Target, a magnesium-dependent phosphatase from Leotiomyceta: MVKRSSKPSTPADASSATPPSSFSEGVLPKLFVFDLDYTLWPFWVDTHVAPPLKASPTHESVRDRSGESFAFYHEVPSILSSLQSSGTQVAAASRTSAPDLGREMLRLLHVADAEGTKKKAIEFFDHLEIYPGSKITHFKQLQKATGLKYEDMLFFDDESRNRNVESLGVTMYLVRDGVSRAELERGIGDWRRKYGHDVAKAGDDTV

Starting design, a 78-residue minibinder: MTERQMLNEIAEIFRRGEDLAQALEIGRGVLNPEQMARLEELVAEFEAIDPGDDEALSDIHEEAKAFVRQARAEMEAR

A model of the two together, with the target as the first chain:
């Protein structure tokens, strides 16, 4: 069983998280794509969760029929908020065999936006590709929905088998313990290096 | 700890890839002989995987999830 970790010691307060520094320092990918399970939250929604679900009063966690509690990784809410503020697009790509339950979890968990307004987490995603199968399929649907080049997509996932999407031109960052600010920054760095966005400035930074 | 919680613990052991003997101990407390035989086979497969073989590790994680889902379904059918 996934051990239920203690909640963050400090509730989400008015001093909302500072955006990652890479948002102000260069080019961003046009689409950020996240797996769900063990990428945004430390559980498998099709295995660990037994509906019906009920959100806590603050919507920072959700309890299932057995009384177990489920939440995002600690830094994920602030990351979603920062990405929404950056103007980039955000998508989910999940192979879960419980797509309706995955969507329900995203509806029941809330995230504060940059103004401190609590919204359903699902509202922070521009696209949701949640269904079984190879993620090649998910990314082809994202390309169709967005019109963006695969080379402008940055993907976070905890499973190396999903690296097959790199054959399309997507940059994948393999997360170990879910998405954190540090891993988000490293993923952005990897994408910049892969496609030449992390280049020496040709003398224009002297002015 | 409920049978569901015990099965979910088995899945977590496979995700971490450590202390696989503990999965067998938990399984002996909750699984029938056919399920236990499948778990033993799954553990043996995992232990044969090269730790650097990310694709094989990912595949065994999916097998572990499928095992847990199937075992839960079989228990609920009783």
């Amino acid at each position: 069983m996934v051990k239920r970790s203690s909640k963050p010691s400090t509730p989400a307060d008015a001093s909302s998280a500072t955006p990652p520094s890479s948002f102000s320092e260069g080019v961003l990918p046009k689409l950020f794509v996240f797996d769900l399970d063990y990428t945004l939250w430390p559980f498998w929604v099709d295995t660990h969760v037994a509906p019906p679900l009920k959100a806590s009063p603050t919507h920072e966690s959700v309890r299932d029929r057995s009384g177990e509690s489920f939440a995002f990784y600690h830094e994920v809410p602030s990351i979603l908020s920062s990405l929404q503020s950056s103007g980039t697009q955000v998508a989910a790509a999940s192979r879960t065999s419980a797509p309706d339950l995955g969507r329900e979890m995203l509806r029941l968990l809330h995230v504060a936006d940059a103004e401190g307004t609590k919204k359903k987490a699902i509202e922070f995603f521009d696209h949701l590709e949640i269904y079984p199968g190879s993620k090649i399929t998910h990314f082809k649907q994202l390309q169709k929905a967005t019109g963006l080049k695969y080379e402008d997509m940055l993907f976070f996932d905890d499973e190396s088998r999903n690296r097959n999407v790199e054959s399309l031109g997507v940059t994948m960052y393999l997360v170990r313990d879910g998405v954190s600010r540090a891993e988000l920054e490293r993923g952005i760095g990897d994408w910049r290096r892969k496609y030449g966005h992390d280049v020496a400035k040709a003398g224009d930074d002297t002015v | 700890m409920t049978e569901r919680q015990m099965l979910n613990e088995i899945a977590e052991i496979f995700r971490r890839g450590e202390d696989l003997a503990q999965a067998l101990e938990i399984g002996r407390g909750v699984l029938n002989p056919e399920q236990m035989a499948r778990l033993e086979e799954l553990v043996a497969e995992f232990e044969a995987i090269d730790p650097g073989d990310d694709e094989a590790l990912s595949d065994i994680h999916e097998e572990a999830k499928a095992f847990v889902r199937q075992a839960r379904a079989e228990m609920e059918a009783r």

The binder approached the target with helices 1 and 4. The site consisted mostly of loops, presenting Tyr38, Trp44, Asp46, Thr47, His48 and Ser66, flanked by Glu68 on a strand and Arg161 on a helix. All structures and changes in binding described here came from computation, not experiment. Each round mutated the binder and compared the result with the parent sequence, the best design up to that point.

## Round 1: position 36

The mutation p.Met36Gln replaced a helix 3 residue that had no lasting contact with the target. Predicted affinity was essentially unchanged. Glutamine also stayed clear of the target, which probably explains the indifference, and methionine was kept.

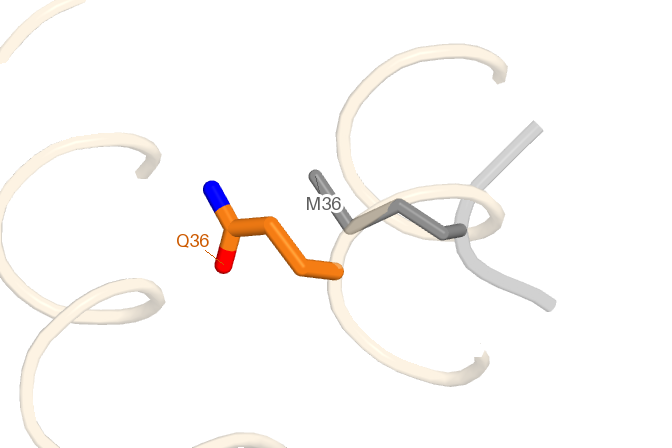
The p.Met36Gln site has no target residue near enough to draw; close-ups show old side chains in gray, new ones in orange and target residues in blue. Only one of the repeated predictions is pictured each time, with dashes for its possible hydrogen bonds; a bond that most other predictions lack is treated as absent in the text.

## Round 2: position 58

In helix 4, Ser58 lay against target Arg161 and hydrogen-bonded to it. With p.Ser58Arg, computed binding went down, and the binder could not be placed reliably. Repulsion between the two arginines was a plausible cause. Serine stayed.

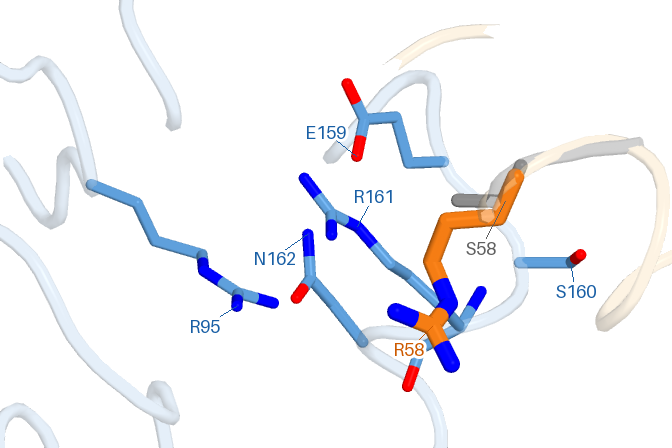
The p.Ser58Arg variant is overlaid on the parent's pose, near target Glu159, Ser160 and Arg161.

## Round 3: position 62

One turn further along, p.Glu62Arg reversed the charge of a residue that rested on target Arg161 and formed a salt bridge with it. Predicted affinity decreased, and no dependable pose emerged. An attractive pair had presumably become a repulsive one, and the mutation was dropped.

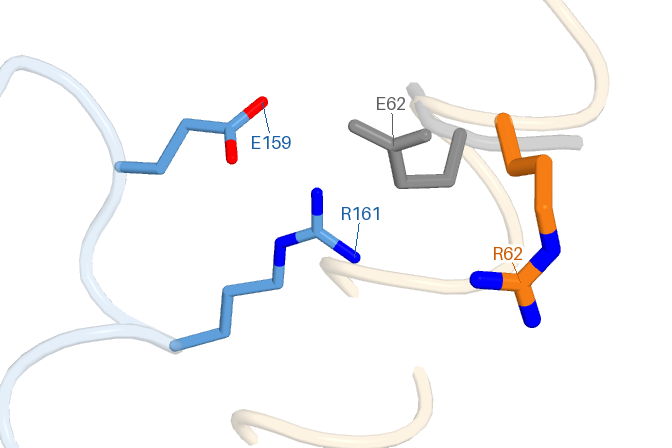
The mutation p.Glu62Arg is shown with target Glu159 and Arg161.

## Round 4: position 8

Asn8, in helix 1, packed against target His48. The mutation p.Asn8Phe was predicted to be advantageous and entered the parent sequence.

Phenylalanine touched both His48 and Glu68 of the target, and the binder shifted. Its Arg4 now packed against target Glu68, its Arg15 hydrogen-bonded to the backbone of target Arg176, and its Arg16 paired with target Asp177. The benefit may have come from this particular pose as much as from the ring itself.

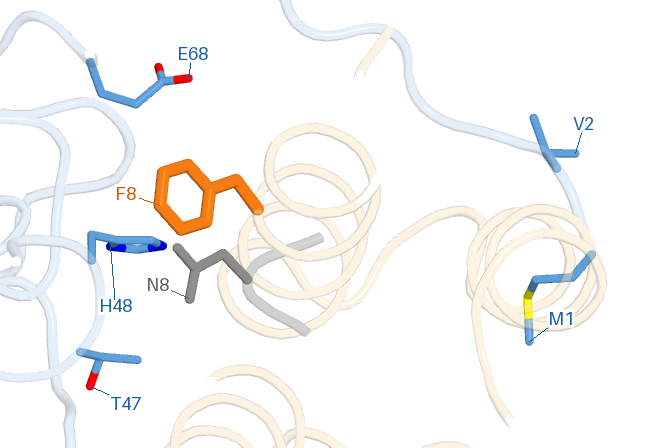
The mutation p.Asn8Phe is shown near target Thr47, His48 and Glu68.

## Round 5: position 57

Next, p.Leu57Val shortened a helix 4 side chain that made no persistent target contact. It was predicted to be tolerated, without a gain, so leucine remained. Valine made no contact either. Two salt bridges disappeared, from binder Arg4 to target Glu68 and from binder Lys65 to target Asp46, suggesting that neither was decisive.

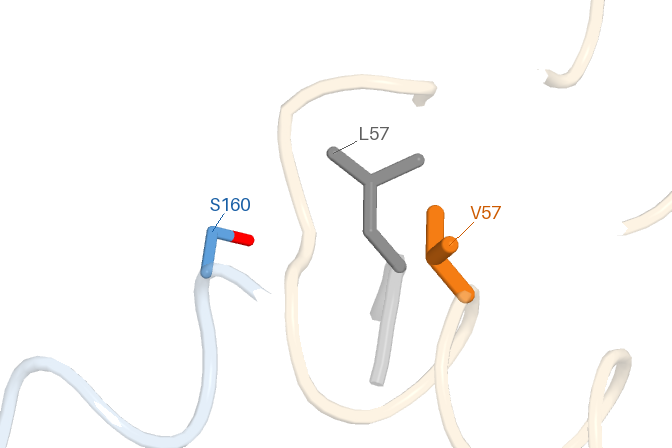
The mutation p.Leu57Val is shown beside target Ser160.

## Round 6: position 11

Ala11 rested its methyl group on target Trp44 from helix 1. Introducing p.Ala11Trp brought a large predicted loss and left the pose uncertain. The space beside the target's indole ring was probably too tight for a big side chain, and alanine was retained.

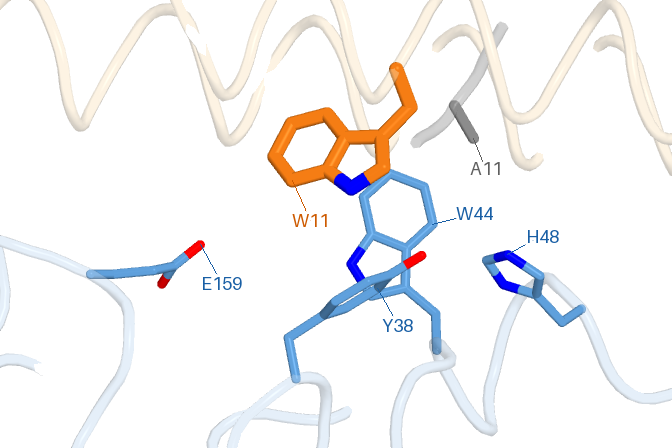
The mutation p.Ala11Trp is shown among target Tyr38, Trp44, His48 and Glu159.

## Round 7: positions 8 and 12

Two helix 1 mutations were combined, p.Phe8Leu and p.Glu12Asp. Phe8 contacted target His48 and Glu68, while Glu12 by now only grazed target Tyr38. Predicted affinity was lower, and neither was adopted.

Leu8 kept only the His48 contact, and Asp12 brushed target Tyr38 and Trp44. As the pose moved, binder Arg4 gained a hydrogen bond to the target's His48 backbone, but binder Arg15, Arg16 and Glu18 lost their links to target Arg176 and Asp177. Those losses may explain the decline, which could not be assigned to either mutation alone.

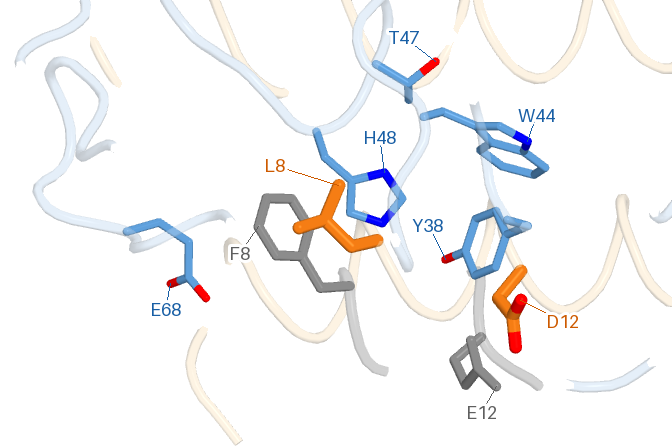
The mutations p.Phe8Leu and p.Glu12Asp are shown with target Tyr38, Trp44, His48 and Glu68.

## Round 8: position 65

Lys65, in helix 4, lay along target Trp44 and formed a salt bridge with target Asp46. After p.Lys65Asp, computed binding fell sharply, with no trustworthy model of the complex. Aspartate likely both removed the long chain covering the indole and set a negative charge beside Asp46. It was discarded.

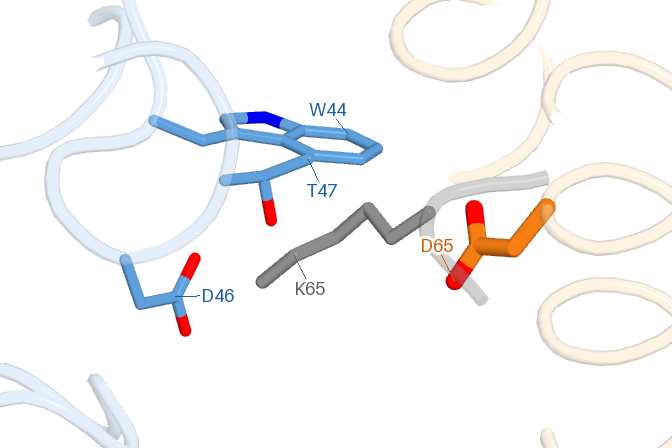
The mutation p.Lys65Asp is shown with target Trp44, Asp46 and Thr47.

## Round 9: position 65

The mutation p.Lys65Tyr put an aromatic ring in place of the same lysine, next to target Trp44 and Asp46. It was predicted to be severely damaging, and the binder's placement was unresolved. Because tyrosine is uncharged, repulsion alone could not explain both results here. Lysine, which was kept, seemed to suit the site by being slender and flexible as well as positive.

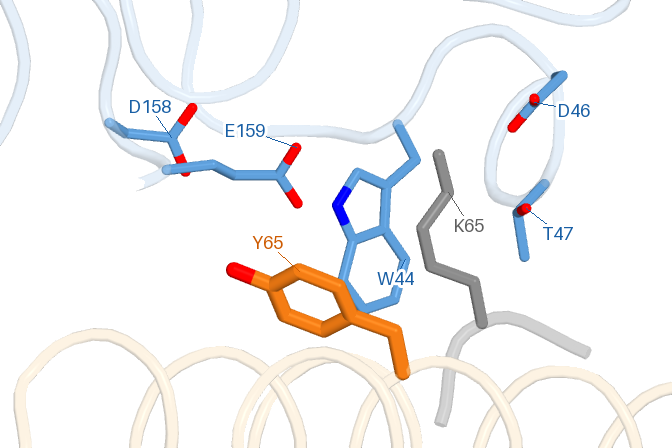
The mutation p.Lys65Tyr is shown near target Trp44, Asp46, Thr47 and Glu159.

## Round 10: position 12

The mutation p.Glu12Arg reversed the charge of a residue in marginal contact with target Tyr38. Predicted affinity decreased, so glutamate stayed. Arginine touched Tyr38 just as lightly, and the contacts offered no explanation.

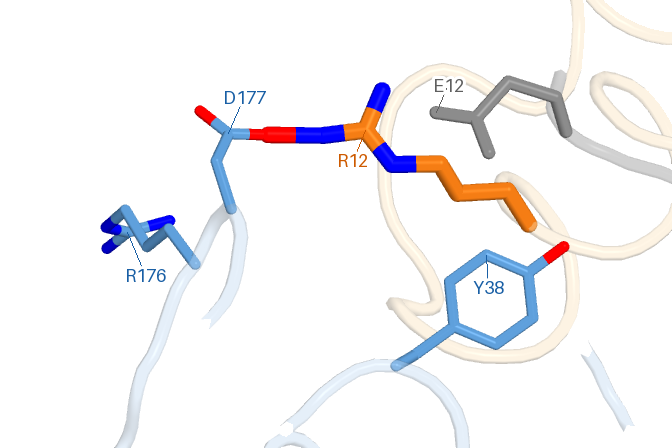
The mutation p.Glu12Arg is shown with target Tyr38, Arg176 and Asp177.

## Round 11: position 11

With p.Ala11Gln, a flexible polar side chain replaced the methyl group on target Trp44. Predicted affinity was much lower, and no convincing pose was found. That even glutamine was poorly accommodated pointed again to limited room. The parent sequence kept alanine.

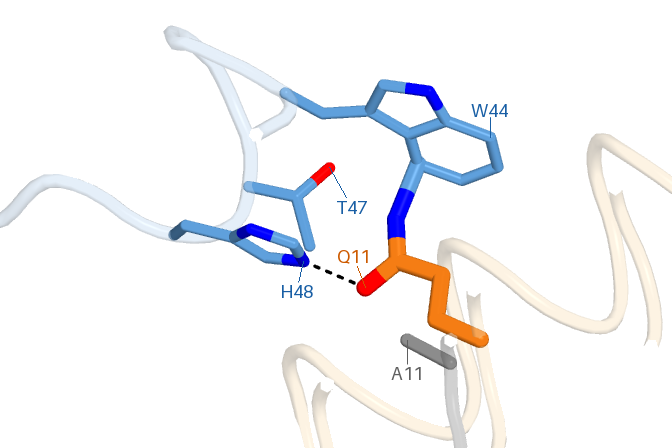
The mutation p.Ala11Gln is shown with target Trp44, Thr47 and His48.

## Round 12: position 62

The mutation p.Glu62Tyr exchanged the acidic partner of target Arg161 for a neutral ring. The result was a large predicted loss and a doubtful binding geometry. Although tyrosine can stack against arginine, it apparently could not substitute for the salt bridge, and it was not carried forward.

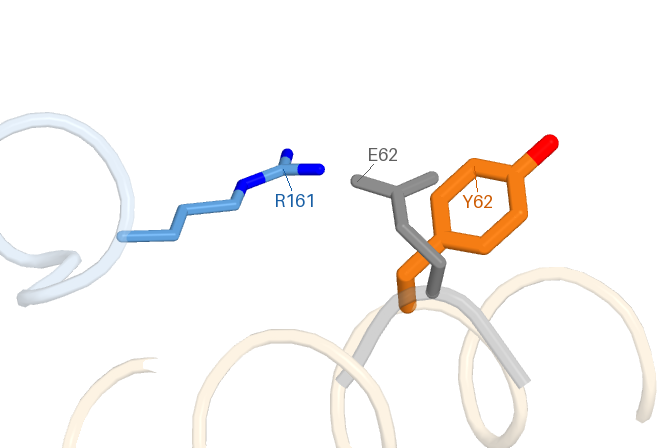
The p.Glu62Tyr variant is superimposed on the parent's pose beside target Arg161.

## Round 13: position 72

Arg72, in helix 4, formed a salt bridge with target Asp64 and hydrogen bonds to target Ser66 and the His48 backbone. With p.Arg72Ile, computed binding hardly moved, and the parent sequence stood.

Isoleucine made no stable target contact. The pose shifted, costing binder Arg4 and Phe8 their packing on target Glu68, and binder Arg16 its bridge to target Asp177. Arginine's polar contacts may have been worth little because water competes for such partners.

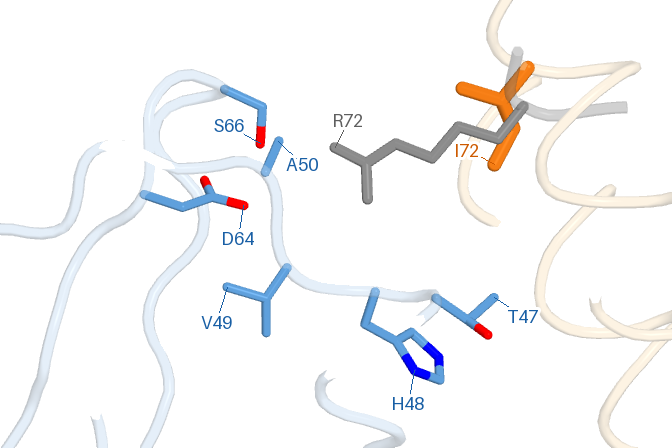
The mutation p.Arg72Ile is shown near target His48, Asp64 and Ser66.

## Round 14: position 11

The mutation p.Ala11Phe introduced a hydrophobic ring where alanine met target Trp44. Predicted affinity decreased steeply, and the model settled on no credible pose. Polar and aromatic replacements had now fared alike, implicating their larger size. Alanine remained.

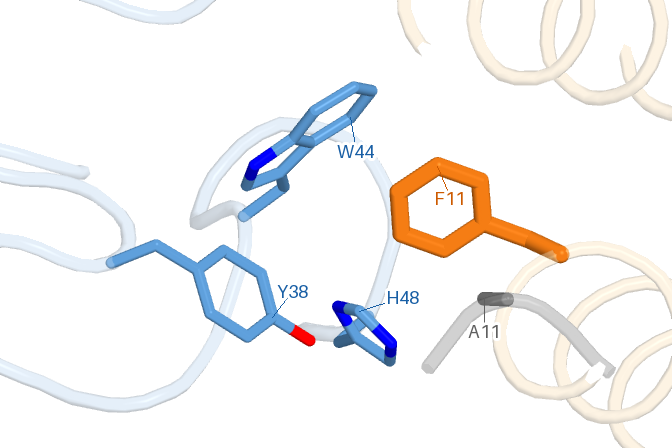
The mutation p.Ala11Phe is shown with target Tyr38, Trp44 and His48.

## Round 15: position 15

Arg15, in helix 1, packed against target Tyr38 and Trp44 and hydrogen-bonded to the backbone of target Arg176. The mutation p.Arg15Tyr gave a large predicted gain and became part of the parent sequence.

Tyrosine kept both packing partners and formed a hydrogen bond with target Asp158. A rigid ring tipped with a hydroxyl probably suited this aromatic patch and its acidic neighbor. The binder moved, bringing its Glu12 against target Trp44 and into a hydrogen bond with target His48. Meanwhile binder Phe8 left target Glu68, the salt bridges to target Arg176 and Asp177 vanished, and binder Arg72 came close to the like charge of target Arg65.

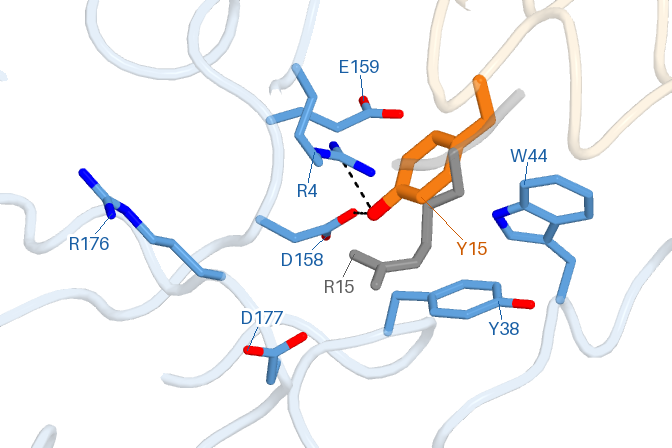
The mutation p.Arg15Tyr is shown among target Tyr38, Trp44, Asp158 and Arg176.

## Round 16: positions 8 and 72

This round paired p.Phe8Asn with p.Arg72Ile. Phe8 now touched only target His48, while Arg72 sat near target Arg65 and hydrogen-bonded to target Ser66 and the backbones of Thr47 and His48. Predicted affinity increased, and both mutations were carried forward.

Asn8 preserved the His48 contact, and Ile72 did not engage the target. In the shifted pose, binder Glu12 packed against target His48, while binder Arg4 left target Ser66 and Glu68 and approached target Arg65. Phenylalanine may have become dispensable after losing its extra contact, and removing Arg72 may have eased repulsion. Neither mutation was tested alone in this background, so the credit could not be divided.

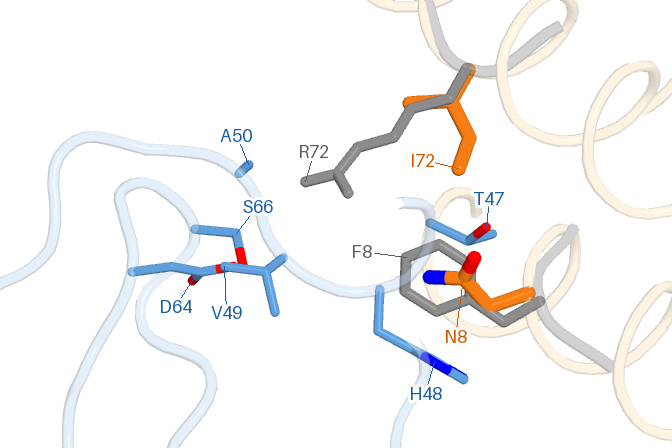
The mutations p.Phe8Asn and p.Arg72Ile are shown with target Thr47, His48, Asp64 and Ser66.

## Round 17: position 62

Glu62 still paired with target Arg161 but also lay near the negative charge of target Glu159. With p.Glu62Lys, computed binding went down markedly, and glutamate was retained.

Lysine held on to neither residue. Binder Ser58 regained its hydrogen bond to target Arg161, and binder Lys65 its bridge to target Asp46, without making up the deficit. Pairing with Arg161 seemed to matter more than avoiding Glu159.

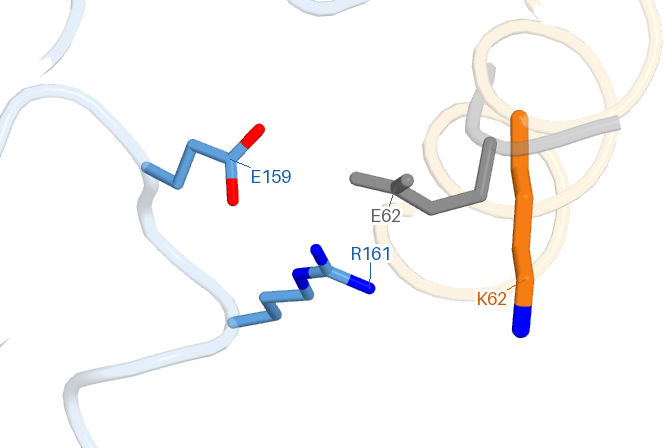
The mutation p.Glu62Lys is shown between target Glu159 and Arg161.

## Round 18: position 58

The mutation p.Ser58Trp greatly enlarged a residue whose only contact was packing against target Arg161. Predicted affinity was higher, and the mutation was adopted.

As the pose adjusted, tryptophan lay against target Glu159 and Arg161 and hydrogen-bonded to target Ser160. The indole probably offered a broad surface and a hydrogen-bond donor without the positive charge tried in round 2.

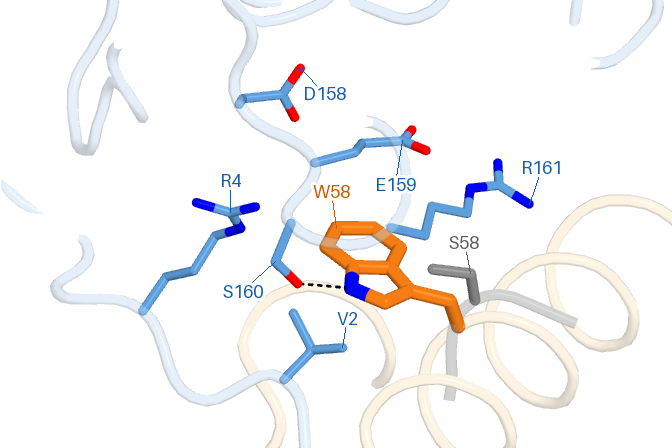
The mutation p.Ser58Trp is shown near target Glu159, Ser160 and Arg161.

## The resulting design

The best design overall came from round 18: MTERQMLNEIAEIFYRGEDLAQALEIGRGVLNPEQMARLEELVAEFEAIDPGDDEALWDIHEEAKAFVRQAIAEMEAR

It carried p.Arg15Tyr, p.Ser58Trp and p.Arg72Ile, with position 8 restored to asparagine. Its predicted affinity was far higher than that of the starting design, and its interface was modelled with confidence.

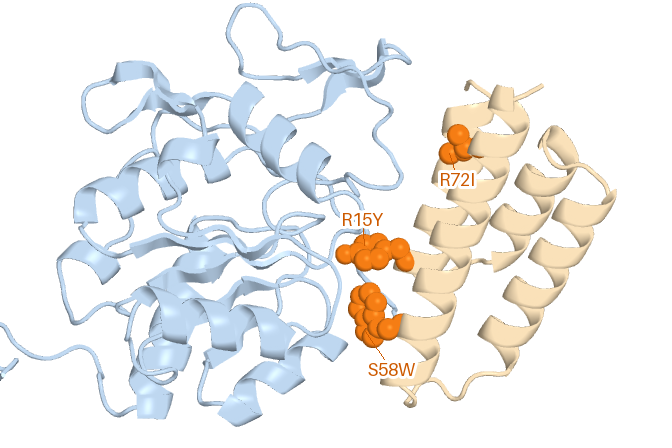
The final complex is shown with the target in pale blue, the binder in pale orange and side chains differing from the start as orange spheres.

The predictions favored a close fit around target Trp44, which was contacted by binder Ala11, Glu12, Tyr15, His61 and Lys65. Position 11 called for a small side chain, position 65 for a long, flexible, positive one, and position 15 for tyrosine, able to pack on target Tyr38 and Trp44 while bonding to Asp158. At target Arg161, the preference was for an acidic partner at position 62 and a broad, neutral ring at position 58.

Glutamate was preferred to arginine at position 12, whereas the choices at positions 8 and 72 appeared to depend on the pose. Binder Arg69 and Glu76 formed salt bridges with target Asp46 and Arg65, respectively, but their value was untested. The changes to avoid, according to the predictions, were added bulk at position 11, an acid or a ring at position 65, loss of the acid at position 62, and positive charge facing target Arg161.